Biochemist: How does the starting design, a 116-residue nanobody, sit on its target, an eCIS core domain-containing protein from Chitinophagaceae?

Target: MEKIKVRIHEKSLLALLAAKRLKVPAVAMVIGDTIHLHGVSKEIFLADAAWVRHEVCHVRQYRQWGLWAFLYHYFREYLRNGYVNNSFEVAARAAESDPAMLEGVEIH

Starting design: EVQLVESGGGLVQPGRSLTLSCAASGFAFSSYIMGWYRQAPGKQRELVAAIFNGATYYADSVKGRFTISRDNAKNSIYLQMNSLRPEDTALYYCAAWHHSGEEVYWGQGTQVTVSS

Structural biologist: The structures are computer models, and the binding effects are predicted from them rather than measured. Numbering is sequential along each chain, with no antibody scheme.

The binder's I33, in CDR1, rests against the target's helical residues I44 and W51. In CDR2, F52, N53, A55 and Y57 line the target stretch from S41 to D48. In CDR3, W97 and V104 meet the target's V24–A26 loop, while H99 hydrogen-bonds to its D48 and E96. Framework residues Y37, L47 and D60 reach target P25, G39 and K11, respectively.

Biochemist: With that as the baseline, what does the mutation E102Y in CDR3 do?

Structural biologist: Its predicted effect is positive. The glutamate only grazes target Y83 and V84, whereas tyrosine settles against V24, a nonpolar surface that probably suits a ring better than a charge. Binder Y37 loses its hydrogen bond to the P25 backbone, and L47 and A55 leave target G39 and E43, but this design becomes the baseline.

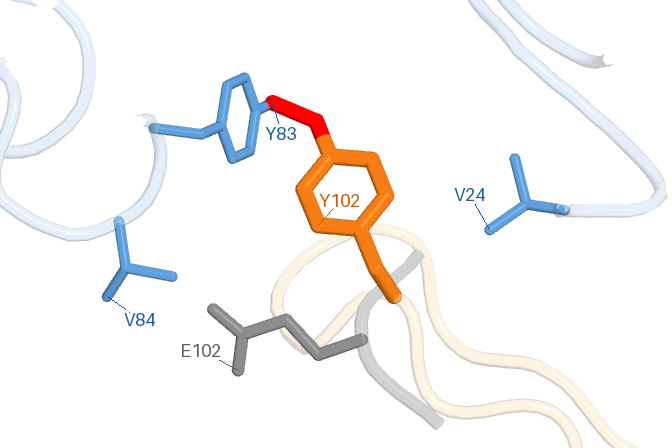
E102Y is shown with the old side chain gray, the new one orange, and target V24, Y83 and V84 blue. Here and below, any dashes link polar atoms that lie close in one sampled model; the description keeps to bonds found in a majority of the models.

Biochemist: What about I33N in CDR1?

Structural biologist: The predicted effect is strongly negative. Isoleucine covers target I44 and W51, and a polar amide is presumably a poor partner for that hydrophobic pair. The design cannot be placed reliably on the target, so its contacts are unknown.

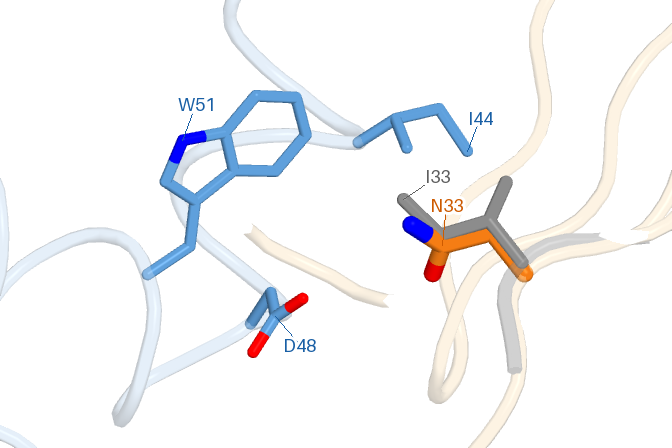
I33N is laid onto the earlier design's pose, beside target I44, D48 and W51.

Biochemist: And A55W in CDR2?

Structural biologist: That has a large negative predicted effect. Alanine fits against target I44, and there may be no room for an indole. Crowding is only an inference, since no dependable binding arrangement emerges.

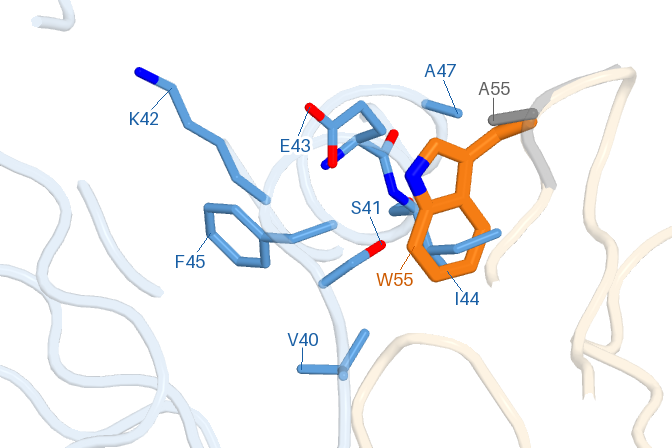
A55W is overlaid on the earlier design's pose, near target S41, E43 and I44.

Biochemist: How does Y57D, also in CDR2, fare?

Structural biologist: It is strongly positive in the predictions and joins the baseline. Both side chains lie against S41 in a target loop, so the contacts don't explain the gain. A short polar group may simply suit the surroundings of that serine better.

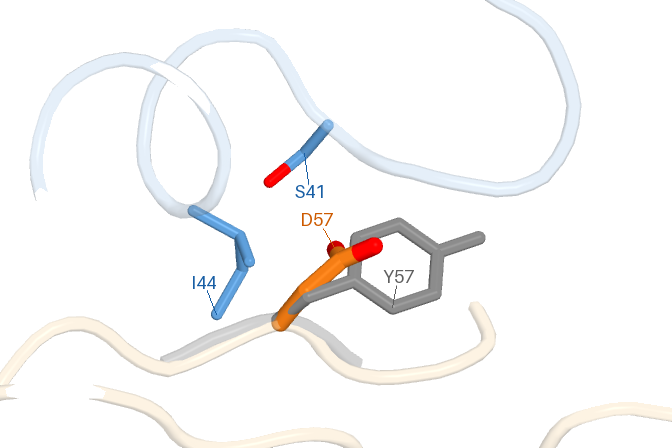
Y57D appears with target S41 and I44.

Biochemist: What happens with T56I/W97F?

Structural biologist: The pair has a positive predicted effect, and both mutations are carried forward. In CDR2, position 56 only brushes target I44 either way. In CDR3, phenylalanine keeps tryptophan's contacts with target A26 and W51 but gives up V40, while binder Y102 gains A26. A smaller ring might let the tyrosine settle in, though neither mutation can be credited alone.

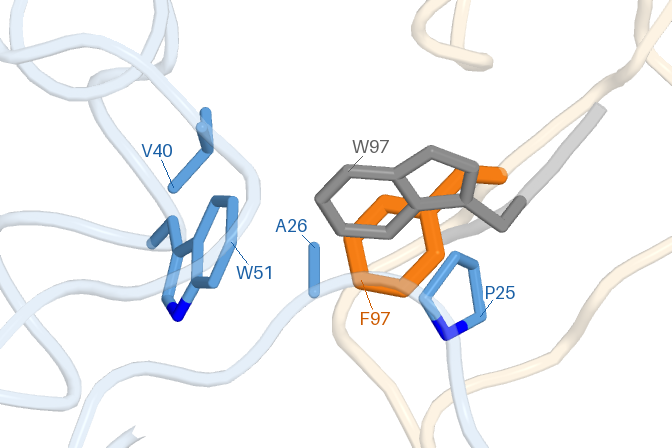
W97F is drawn among target P25, A26, V40 and W51.

Biochemist: How does N53M/Y102L compare with that baseline?

Structural biologist: The predicted effect is negative. In the baseline, Y102 lies across target L22, V24, A26 and V27 and hydrogen-bonds to the A28 backbone. Leucine retains only L22. In CDR2, methionine forfeits N53's hydrogen bond to the target's A47 backbone. Either loss could be responsible.

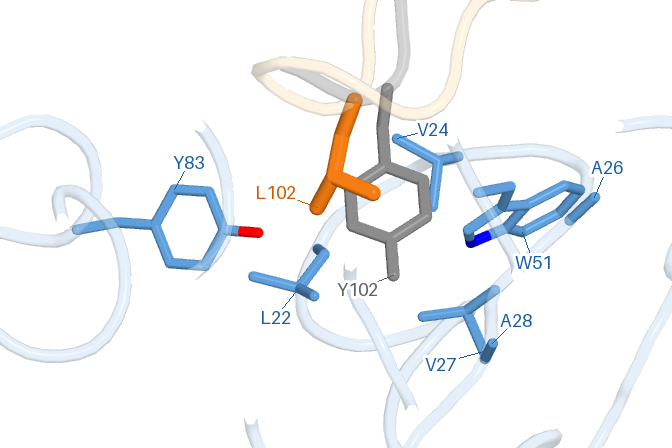
Y102L is shown near target L22, V24, A26, V27 and A28.

Biochemist: And Y102L/V104A, both in CDR3?

Structural biologist: Here the prediction is strongly negative. Leucine merely skims target V24 and A26, although alanine, like valine, reaches P25. Binder H99 gains a hydrogen bond to target D48 but stops packing against E96, and framework W106 leaves P25. Shrinking both side chains may loosen the seating of CDR3.

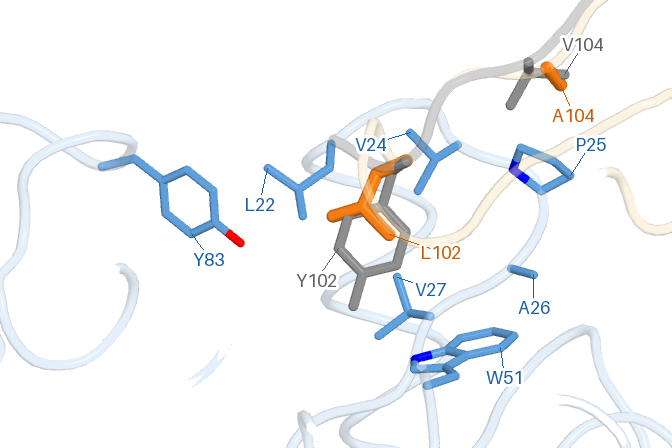
Y102L/V104A appears beside target L22, V24, P25 and A26.

Biochemist: What does N53I/Y102K give?

Structural biologist: A large negative predicted effect. Lysine reaches target L22 and V24 and hydrogen-bonds to Y83, but misses A26, V27 and the A28 backbone. Isoleucine's side chain cannot replace the hydrogen bond to target A47. The new bonds, including one from binder H99 to D48, apparently don't compensate.

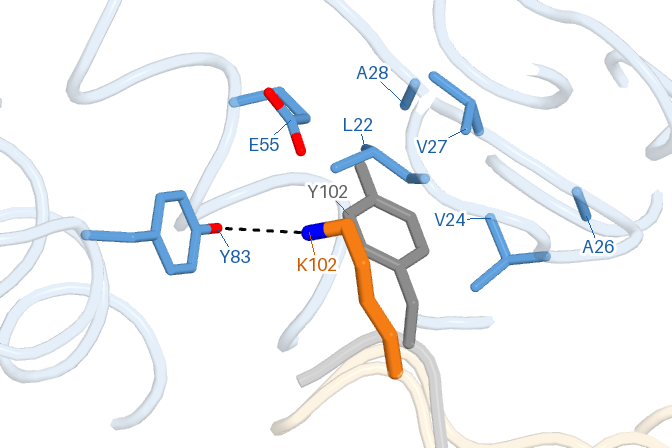
Y102K is drawn with target L22, V24, A28, E55 and Y83.

Biochemist: What about D57P?

Structural biologist: Its predicted effect is strongly negative. Proline keeps target S41 and adds I44, while binder A50 and A55 gain I44 and E43, so the contacts don't account for it. Proline removes the charge and restricts the backbone, and either could matter in CDR2.

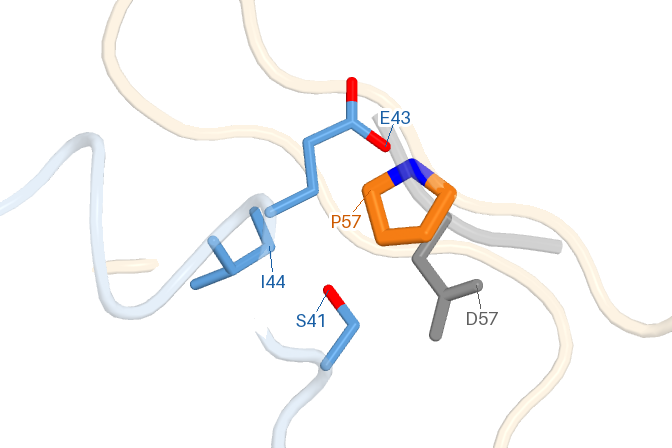
D57P is shown beside target S41, E43 and I44.

Biochemist: And A50G, in the binder's CDR2?

Structural biologist: The prediction is essentially neutral, and the baseline keeps alanine. Both residues scarcely reach target I44, suggesting that the methyl group contributes little. Binder A55 picks up target E43 without evident benefit.

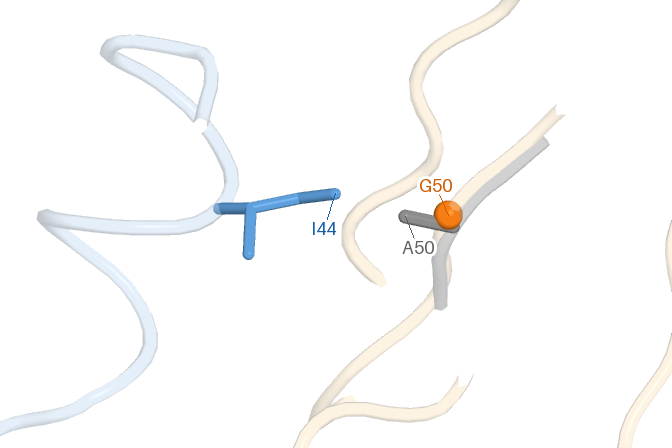
Binder mutation A50G appears with target I44.

Biochemist: How does F52G/Y102L come out?

Structural biologist: Strongly negative, by prediction. F52 covers target I44, A47 and D48, while glycine hardly meets even I44, and neighbouring N53 loses its hydrogen bond to A47. Leucine contacts target L22 and Y83 in place of tyrosine's broad patch. Binder H99 gains target H54, but both CDR2 and CDR3 appear to lose support.

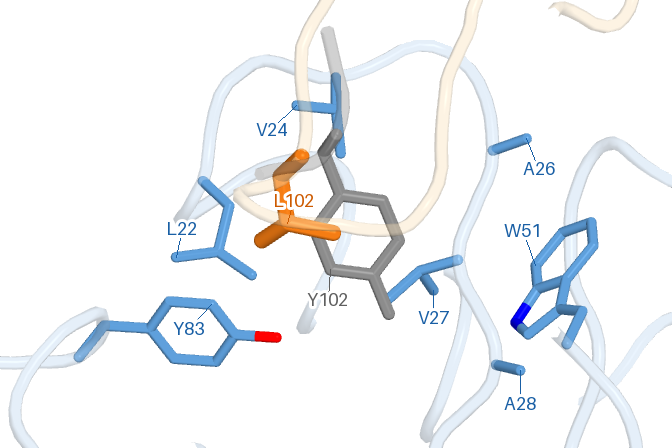
Y102L is drawn among target L22, V24, A28 and Y83.

Biochemist: What does F52I/V104T do?

Structural biologist: Together they have a roughly neutral predicted effect, so neither is kept. Isoleucine holds target I44 and D48 but drops A47. Threonine, close to valine in shape, still meets target P25. Binder A50 and D57 also gain I44, and F97 gains P25, which might offset the missing ring.

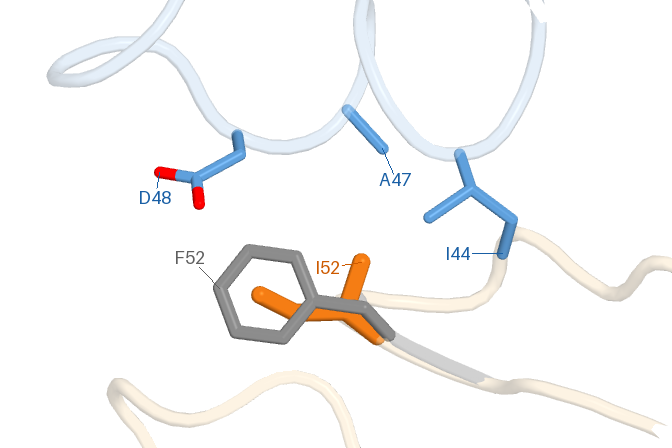
F52I is shown with target I44, A47 and D48.

Biochemist: And F52Y?

Structural biologist: The predicted effect is about neutral, and phenylalanine stays. Tyrosine covers the same target residues, I44, A47 and D48, so the ring seems to do the work while the hydroxyl adds little.

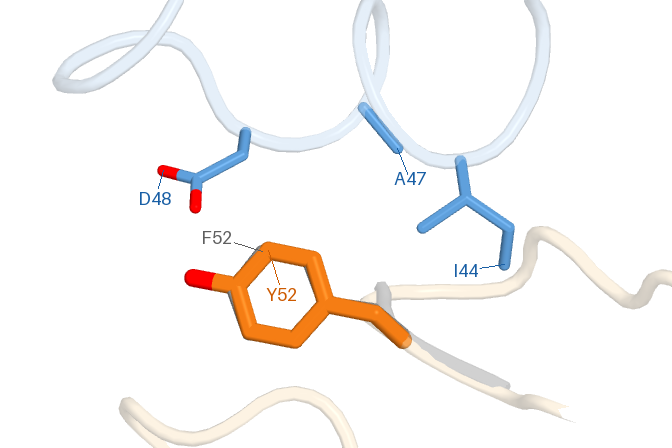
F52Y appears beside target I44, A47 and D48.

Biochemist: What about D57Y/Y102I?

Structural biologist: That design's predicted effect is strongly negative. Position 57 still meets target S41, but returns to a residue that fared much worse than aspartate. Isoleucine at 102 keeps no stable hold on the target, and binder W106 loses P25. Both mutations plausibly contribute.

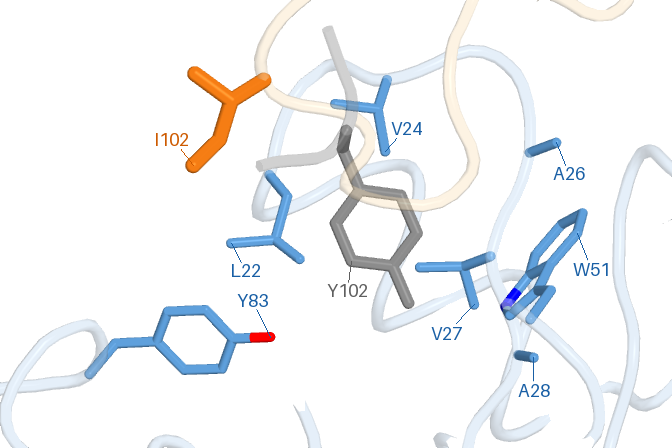
Y102I is drawn near target L22, V24, A26, V27 and A28.

Biochemist: How does F97W/Y102M fare?

Structural biologist: A large negative effect is predicted. Tryptophan contacts target A26 but here misses W51, and methionine only grazes L22 and Y83. Binder H99 gains a hydrogen bond to D48, and V104 reaches V24. Even so, a flexible chain seems a poor substitute for tyrosine, though the reversal at 97 may share the cost.

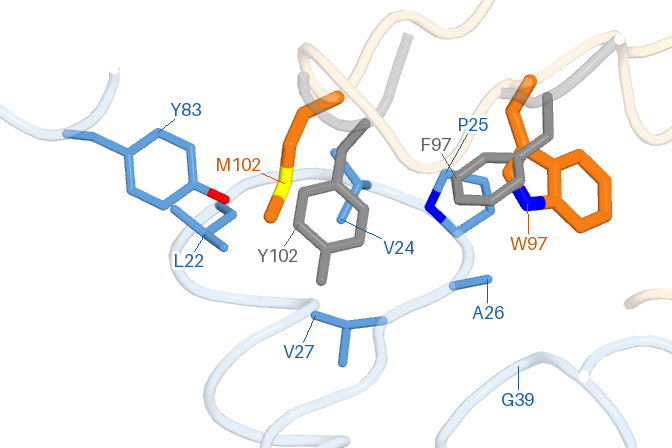
F97W/Y102M is shown among target L22, V24, P25, A26 and Y83.

Biochemist: What happens with F52N?

Structural biologist: It comes out strongly negative in the predictions. Asparagine retains target I44 but loses A47 and D48, and binder D57 reaching I44 doesn't make up for that. Since tyrosine is tolerated, as is isoleucine alongside V104T, this position probably needs substantial nonpolar surface.

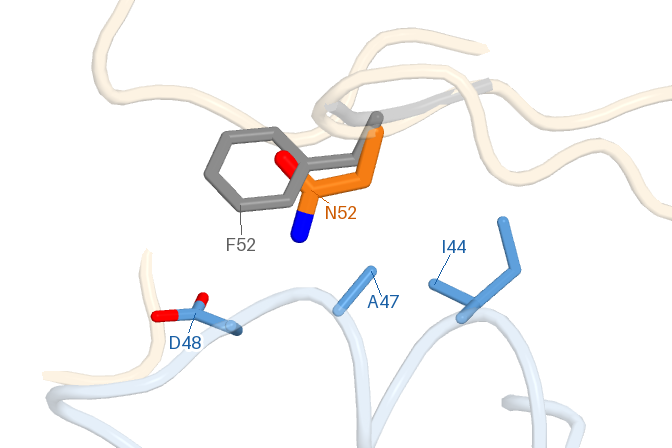
F52N appears with target I44, A47 and D48.

Biochemist: And I33Y?

Structural biologist: The predicted effect is large and negative. Tyrosine keeps target I44, adds V40 and hydrogen-bonds to the G39 backbone, but abandons W51. Binder Y102 also loses A26, although A55, F97 and H99 gain contacts. Taken with I33N, this suggests that a compact hydrophobic fit against I44 and W51 matters more than extra reach.

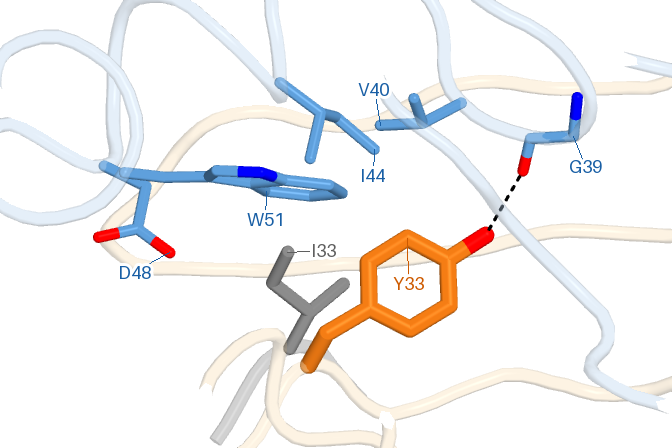
I33Y is drawn beside target G39, V40, I44 and W51.

Biochemist: What does F97S do?

Structural biologist: Its predicted effect is negative. Serine makes no lasting contact where phenylalanine spans target A26 and W51. Binder Y102 loses A26 and W106 loses P25, so the ring may also help position its neighbours.

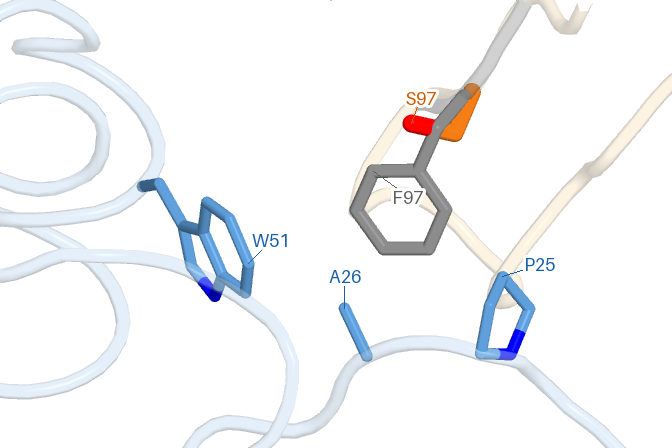
F97S is shown with target P25, A26 and W51.

Biochemist: Which design is best overall?

Structural biologist: The one carrying T56I/Y57D/W97F/E102Y. Its predicted effect relative to the start is strongly positive, and its interface is modelled with confidence.

Its sequence is: EVQLVESGGGLVQPGRSLTLSCAASGFAFSSYIMGWYRQAPGKQRELVAAIFNGAIDYADSVKGRFTISRDNAKNSIYLQMNSLRPEDTALYYCAAFHHSGYEVYWGQGTQVTVSS

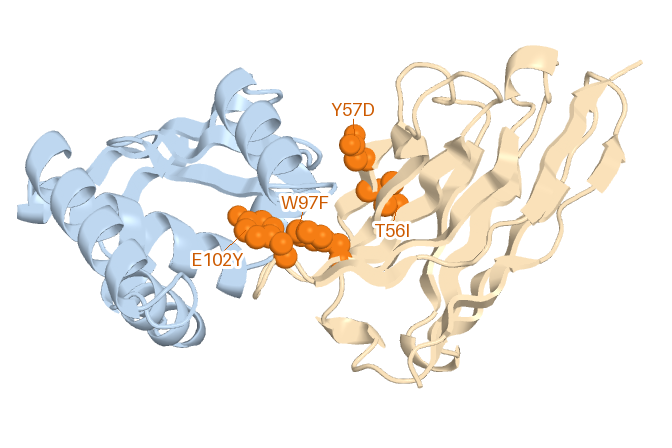
The whole final complex has the target in pale blue and the binder in pale orange, with side chains that differ from the start as orange spheres.

Biochemist: So what does this target want from a binder?

Structural biologist: The predictions favor covering two largely nonpolar surfaces. On the target's L22–A28 stretch, they favor tyrosine at binder position 102, which combines broad ring packing with a hydrogen bond to the backbone. Designs with leucine, isoleucine, methionine or lysine there all fare worse, though each carries another mutation. Binder Y37, V104 and W106 gather around target P25, and an aromatic ring at 97, phenylalanine in the best design, links target A26 to W51.

On the helical surface around target I44, A47 and W51, they favor a compact hydrophobe at binder position 33, a sizeable nonpolar or aromatic side chain at 52, and a small residue at 55. Nearby, aspartate is preferred at 57, beside target S41. The best design also keeps hydrogen bonds from N53 to the target's A47 backbone and from H99 to E96, though no design isolates their value.

They disfavor asparagine or tyrosine at 33, small polar residues at 52 or 97, tryptophan at 55, and proline or tyrosine at 57. Added contacts alone are a poor guide, since several designs gain them while predicted binding falls.